Side-chain replacements in a nanobody directed at a family 31 glycosyl hydrolase

A leucine on one strand of the target, a family 31 glycosyl hydrolase from Bacillota, marks the spot where the nanobody's binding loops converge. All structures and binding changes described here are computational predictions, and none has been observed experimentally.

Target sequence: MELREALRDYTRELMKEAHEKGAPVMRPLFYEFKNDDKVWDIKDEYLYGPDLLVAPNLYEGAVSREVYLPEGSKWTDARTGSVFEGGQTILVEAPLSSIPVFLRDGRQAYLIGKI

Starting nanobody: DVQLVESGGGLVQPGGSLRLSCAASGRTFSIGIMGWFRQAPGKAREFVVAISTGGRTYDAVSLEGRFTISRDNAKNTVYLQINSLRPEDTAVYYCASSQYYVLDRYPSEDNWDYWGQGTLVTVSS

Predicted starting complex, target first:
């Protein structure tokens, strides 16, 4: 609920782009990061538009997960504001009801602390 | 809003063993991954080992498996078993916690949010 509210404006922009240009709202990582060989087989992370990487918990009760951050960008955890270089895997603690969301290159920075 | 308190340090002979403890208190959501760093006299603080809330462990390659971490989430406590102690293991051992652990790079102390006061381990004959 709170996540949907915080993303409303961004989601509207994505829906408009999908209508006008056919760009998918949800994308596999290779859609934006085709030159990063590691992203082609990743099935448990996706992009929400071009700017948000989403890594949902893999099973009920999970409290952490590993997240690969694509090469070529910097990534900001929208929950905490922590910044990481791309091209690496990090373990992220994700307590119940918390979904790791990373912002590409500081984009959509107004979301920091809101999700 | 997390406090970490180490215990179990002391004087030990080469080849001996020692078990350190770190009790965490405060907001449970903030405790996250727990681990150990150490700082020998005149040296930079270096990573030893970490354990996630889910029990996955991460070891420094140079320590040759002599350091074993375990975790009791009900007590918010981690334990460090140090075996086959050598004089070069003499250091202050620090407990730390973080929401993140970088797997592809040597761990940096800059990525850890909360730190204990340290407990001294001295290995001498």
């Amino acid at each position: 609920m709170e996540l949907r509210e915080a993303l409303r404006d961004y989601t509207r922009e994505l829906m408009k782009e999908a209508h006008e240009k056919g760009a998918p709202v949800m994308r596999p990582l290779f859609y934006e990061f085709k030159n990063d060989d590691k992203v082609w087989d990743i099935k448990d992370e996706y992009l929400y538009g071009p700017d948000l990487l989403v890594a949902p918990n893999l099973y009920e009760g999970a409290v952490s997960r590993e997240v690969y951050l694509p090469e070529g960008s910097k990534w900001t955890d929208a929950r905490t504001g922590s910044v990481f270089e791309g091209g690496q895997t990090i373990l992220v603690e994700a307590p119940l009801s918390s979904i790791p969301v990373f912002l590409r290159d500081g984009r959509q920075a107004y979301l920091i602390g809101k999700i | 809003d997390v406090q970490l308190v180490e215990s179990g340090g002391g004087l030990v002979q080469p080849g001996g063993s020692l078990r350190l403890s770190c009790a965490a208190s405060g907001r449970t959501f903030s405790i996250g991954i727990m681990g150990w760093f150490r700082q020998a006299p005149g040296k930079a603080r270096e990573f030893v080992v970490a354990i996630s809330t889910g029990g996955r462990t991460y070891d420094a390659v140079s320590l040759e498996g002599r350091f074993t971490i375990s975790r009791d989430n009900a007590k918010n406590t981690v334990y460090l078993q140090i075996n086959s102690l050598r004089p070069e293991d003499t250091a202050v051992y620090y407990c730390a916690s973080s929401q993140y652990y970088v797997l592809d790079r040597y761990p940096s102390e800059d990525n850890w949010d909360y730190w204990g006061q340290g407990t001294l381990v001295t290995v001498s004959s």

Numbering is sequential along each chain and follows no antibody scheme. The leucine is target L91. The binder's CDR3 runs alongside it, forming backbone hydrogen bonds with target T89, L91 and E93. Each candidate derives from the best design so far, called the working design.

Candidate 1. If Y101S is introduced in CDR3, the predicted verdict is a large impairment of binding. The tyrosine packs against target L91, and the variant has no reliable pose. Serine could still form the backbone bond to L91, so lost nonpolar bulk is the likelier cause.

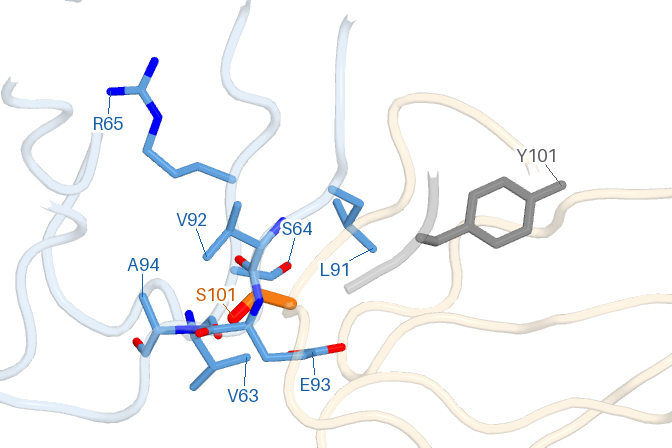
Y101S laid onto the earlier pose near target L91 and E93, with the old side chain gray, the new orange and target residues blue. These views use one predicted model apiece and draw its polar contacts as dashes; the description keeps to bonds found in a majority of the models.

Candidate 2. For the T53S, L103V and D104L variant, predicted binding strength shrinks sharply. Binder T53 in CDR2 originally meets target V63 and E93, while L103 and D104 in CDR3 cover target Q88 through L91. No dependable pose emerges, and the replacements' effects cannot be separated.

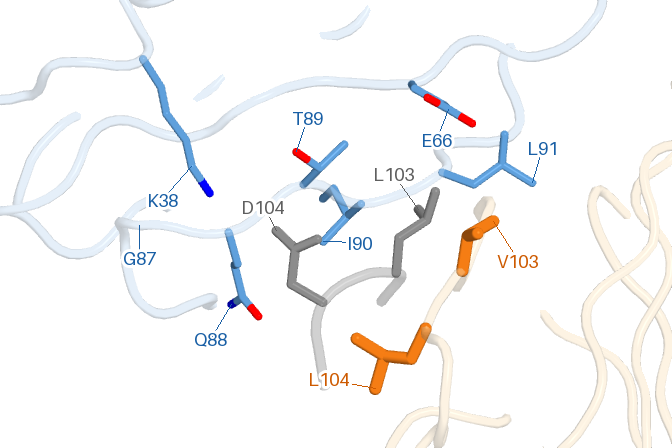
L103V and D104L on the earlier pose, near target Q88 and T89.

Candidate 3. Modelling I33T, Y100Q and Y101R against the target places them far below the working design. Binder I33 in CDR1 and Y101 both lie against target L91, and Y100 against target F84 and V92. The variant's placement is uncertain, plausibly because these nonpolar surfaces now face more polar partners.

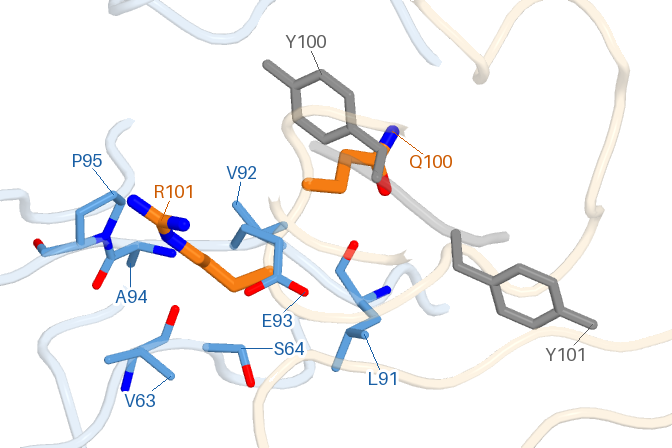
Y100Q and Y101R on the earlier pose, near target L91 and V92.

Candidate 4. With T53K, Y58W and D104L present, the binder's hold is expected to loosen greatly. CDR2 gains bulk where it meets target V63 and L91, and binder 104 loses its carboxylate beside target T89. Without a trustworthy pose, the cause stays open.

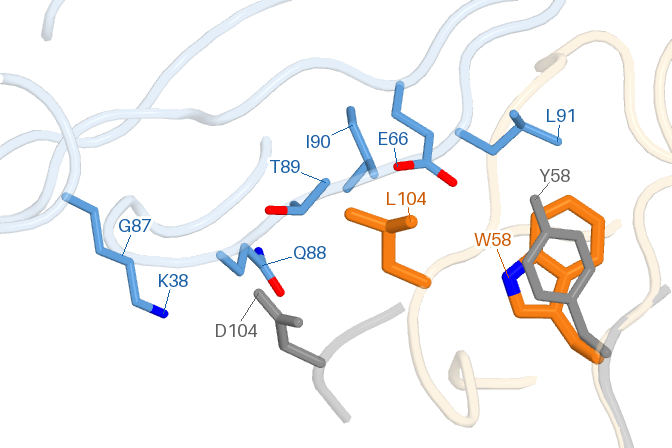
D104L and Y58W on the earlier pose, near target T89 and L91.

Candidate 5. In predicted binding, the I33T, Y58E and Y101D variant is severely impaired. Each original side chain rests on target L91, and no convincing complex forms afterward. Polar and acidic groups probably suit that leucine poorly, especially with target E66 and E93 nearby.

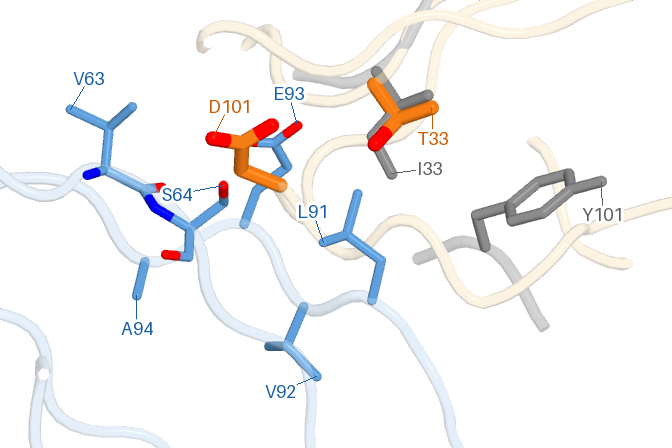
Y101D and I33T on the earlier pose, near target L91 and E93.

Candidate 6. If Y100H is introduced, the computed verdict is a large impairment. This CDR3 tyrosine hydrogen-bonds to target D77 and T80 and nestles against S82, F84 and V92. Histidine leaves the pose unresolved, perhaps being too short to do both jobs.

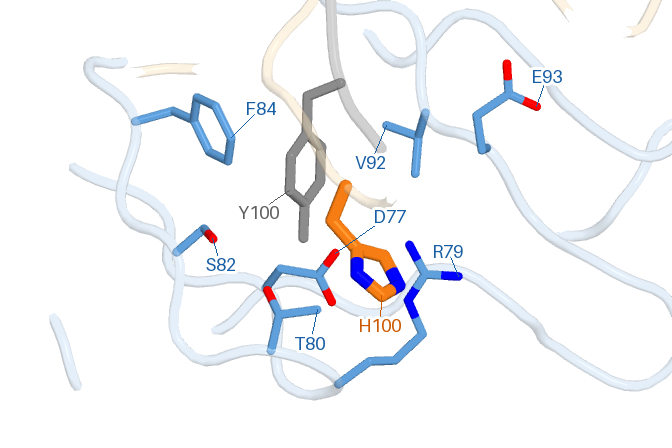
Y100H on the earlier pose, among target D77, T80 and F84.

Candidate 7. For the G32R, Y101L and L103I variant, predicted binding strength grows, and all three are carried forward. Binder 101 and 103 keep their backbone bonds but lose some packing, while R32, like the glycine, only grazes target E93. Binder V102 and R105 gain packing against target Q88, and N111 against target F84. CDR3 may be better seated, though no single replacement can be credited.

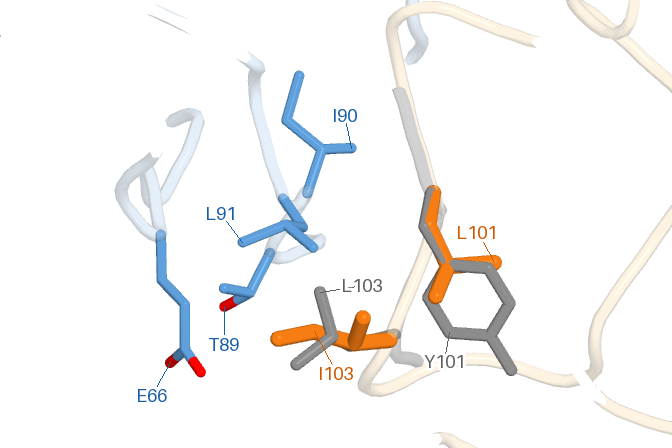
L103I and Y101L beside target E66, T89 and L91.

Candidate 8. Modelling places T53Y above the working design, and it is retained. The tyrosine keeps the contact with target V63 and the backbone bond to target E93, but gives up threonine's side-chain bond to E93. These contacts do not explain the gain.

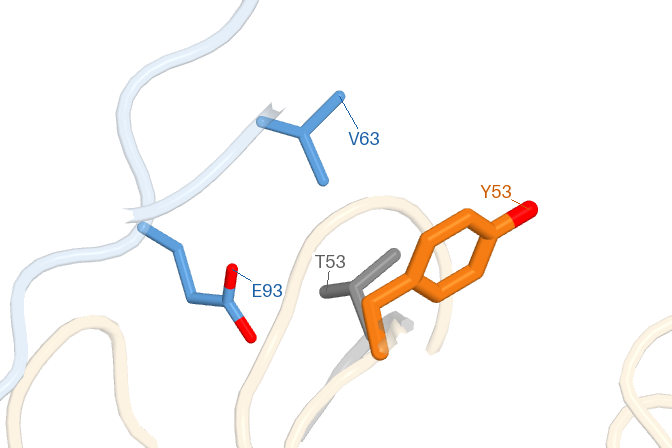
T53Y beside target V63 and E93.

Candidate 9. Provided Q99R, I103P and N111S are present in CDR3, the predicted hold loosens drastically. The original residues engage target E93, T89 and F84 respectively, and the variant cannot be placed reliably. Proline lacks the amide hydrogen used in strand pairing, making it a suspect, although it is not tested alone.

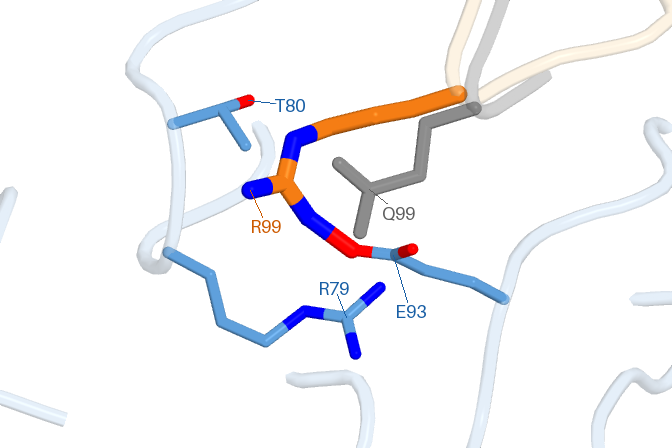
Q99R near target R79, T80 and E93.

Candidate 10. In modelled binding, the Y53N, V102L and R105K variant is impaired. Binder 53 loses its backbone bond to target E93, 102 trades target Q88 for F84, and 105 loses hydrogen bonds to the backbone of target G86 and G87. Gains elsewhere, including a salt bridge from binder R32 to target E93, apparently fail to compensate.

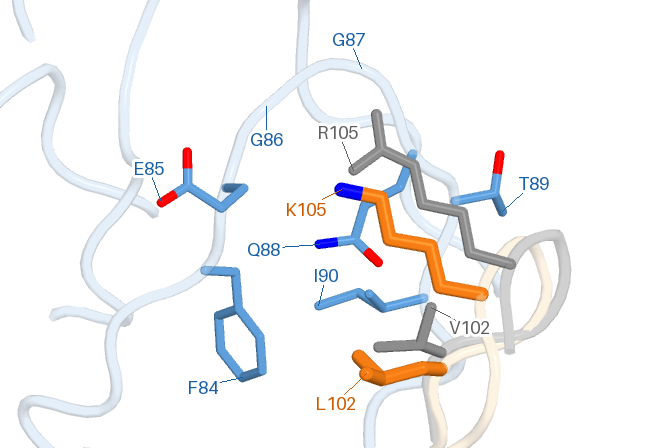
R105K and V102L near target F84, G86, G87 and Q88.

Candidate 11. If I31F, Y58F and L101I are introduced, the predicted verdict is improvement, and all join the working design. In CDR1, F31 keeps target P95 and also reaches V63, which binder Y53 releases. Binder F58 stays on target L91, where I101 gains packing and I33 loses it, and Q99 acquires a hydrogen bond to target R79. A better nonpolar fit may underlie the joint gain.

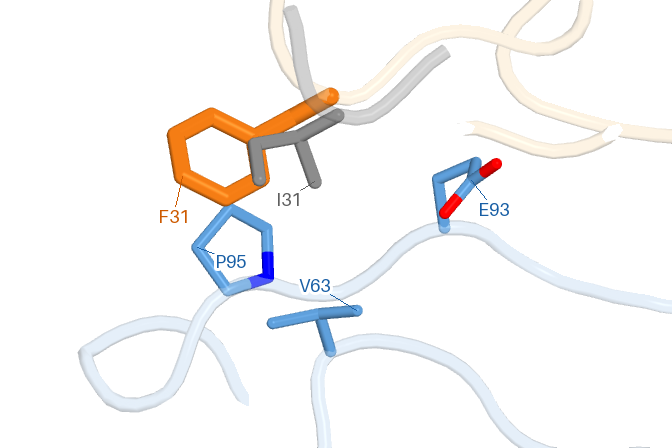
I31F beside target V63 and P95.

Candidate 12. For the Y100L variant, computed binding strength shrinks greatly. Leucine still touches target F84 and V92, but loses the packing against D77 and S82 and the hydrogen bonds to D77 and T80. Nonpolar contact alone seems insufficient here.

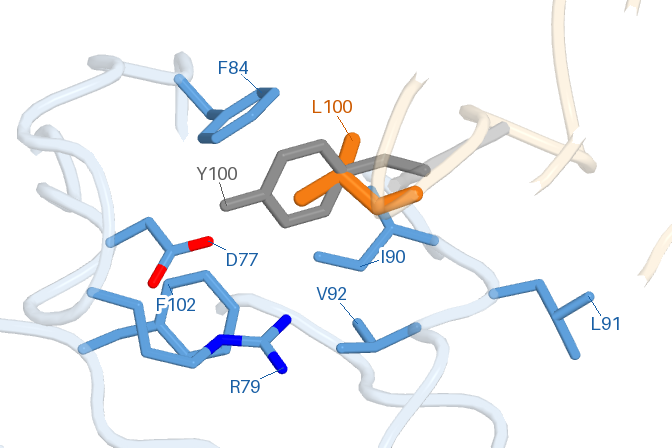
Y100L among target D77, F84 and V92.

Candidate 13. Modelling places Q99K about level with the working design, which stays as it is. The hydrogen bond to target R79 disappears while backbone pairing with target E93 survives, suggesting that the side-chain bond contributes little.

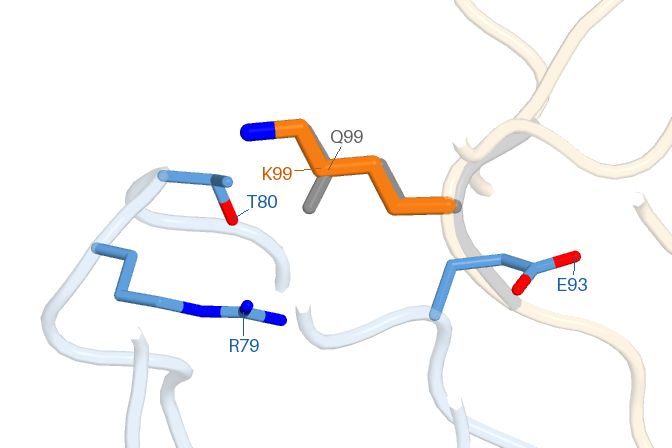
Q99K near target R79, T80 and E93.

Candidate 14. With R32A, Y53T and I103P present, the hold is predicted to loosen severely. Binder R32 has little contact to lose, but threonine at 53 undoes an earlier gain, and proline may again disrupt pairing with target T89. No credible pose is available to distinguish these effects.

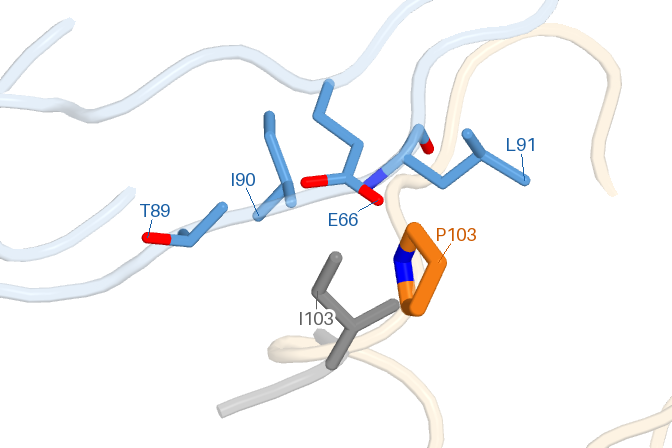
I103P on the earlier pose, near target E66 and T89.

Candidate 15. In predicted binding, the F31Y variant is essentially unchanged, and F31 stays. Either ring lies against target V63 and P95, so the added hydroxyl appears tolerated but unproductive.

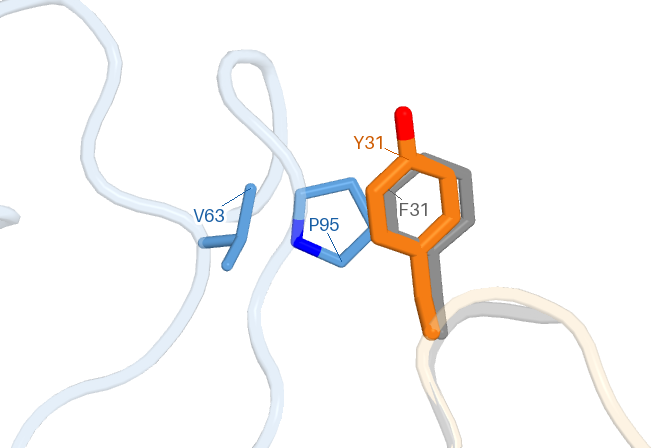
F31Y beside target V63 and P95.

Candidate 16. If I101Y is introduced, restoring the starting residue, the computed verdict is impairment. The backbone bond to target L91 persists, but packing there is lost, as are the contacts of binder Q99, V102 and R105 with target R79, Q88 and G87 respectively. The larger ring may unsettle the loop.

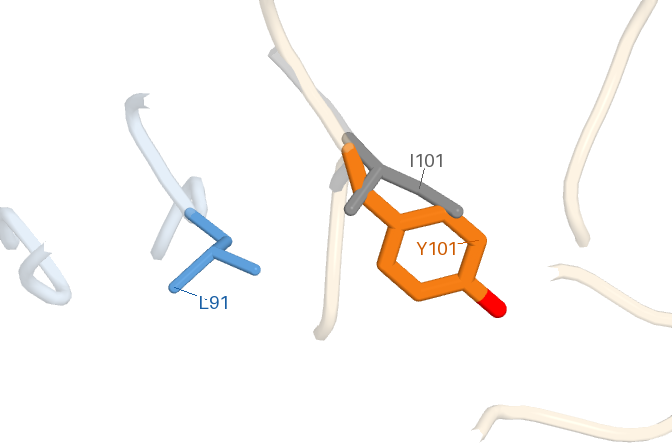
I101Y beside target L91.

Candidate 17. For the Q99F variant, predicted binding strength persists at about the same level, and Q99 stays. Phenylalanine exchanges the bond to target R79 for packing against T80 and keeps the pairing with E93. As with lysine, the backbone seems to matter most.

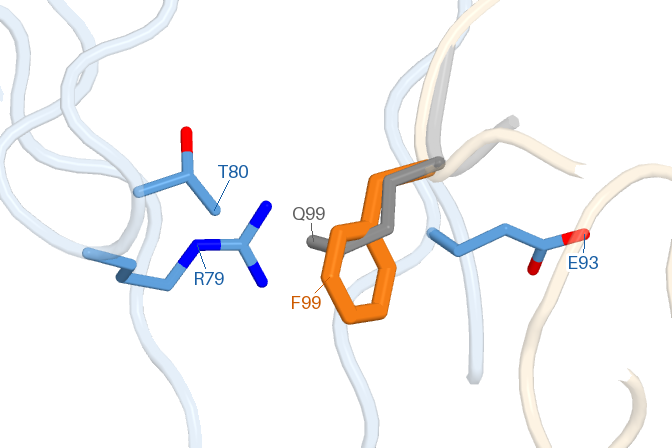
Q99F near target R79, T80 and E93.

Candidate 18. Modelling places S52K far below the working design. This CDR2 serine only brushes target L91 and E93, yet lysine leaves no reliable pose. There may be no room for a long, charged side chain.

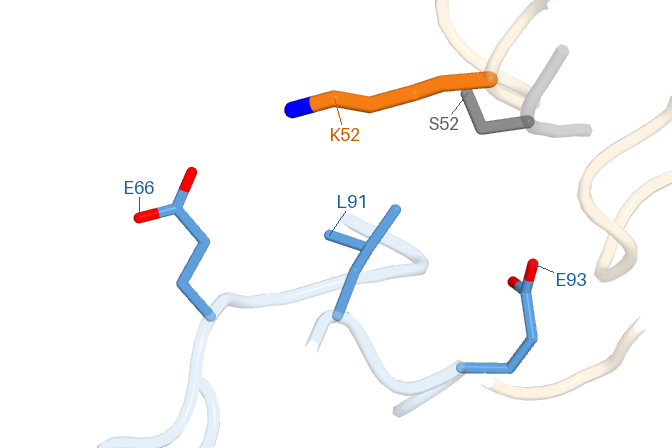
S52K near target E66, L91 and E93.

The best design overall is candidate 11, which carries I31F, G32R, T53Y, Y58F, Y101I and L103I and is predicted to bind far better than the starting nanobody.

Final sequence: DVQLVESGGGLVQPGGSLRLSCAASGRTFSFRIMGWFRQAPGKAREFVVAISYGGRTFDAVSLEGRFTISRDNAKNTVYLQINSLRPEDTAVYYCASSQYIVIDRYPSEDNWDYWGQGTLVTVSS

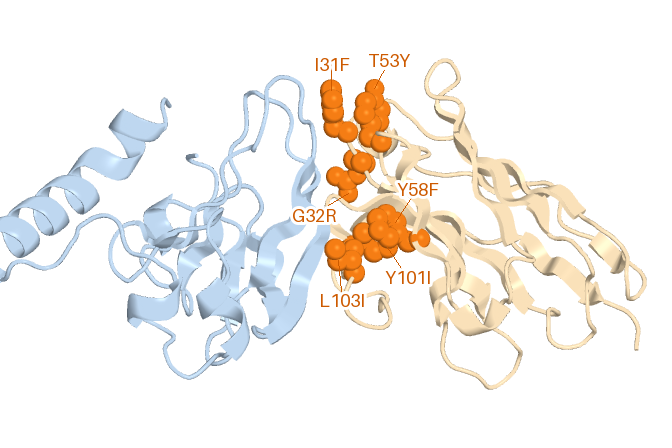
The final complex, with the target pale blue, the binder pale orange and side chains that differ from the start as orange spheres.

The predictions favor a binder whose CDR3 backbone at 99, 101 and 103 pairs with target E93, L91 and T89. They favor tyrosine at 100, which combines ring packing with hydrogen bonds to target D77 and T80, and isoleucine over tyrosine at 101, while 99 accepts glutamine, lysine or phenylalanine. Binder V102, I103, D104 and R105 cover target G87 through I90, although none is tested alone.

Outside CDR3, the predictions favor tyrosine over threonine at 53 and accept either phenylalanine or tyrosine at 31, against target V63 and P95. The favored design also rests F58 on target L91 and forms salt bridges from R56 and D104 to target E66 and K38. The replacements to avoid are histidine or leucine at 100, serine at 101 and lysine at 52. On the weaker evidence of combined replacements, charged residues at 101 and proline at 103 are also disfavored.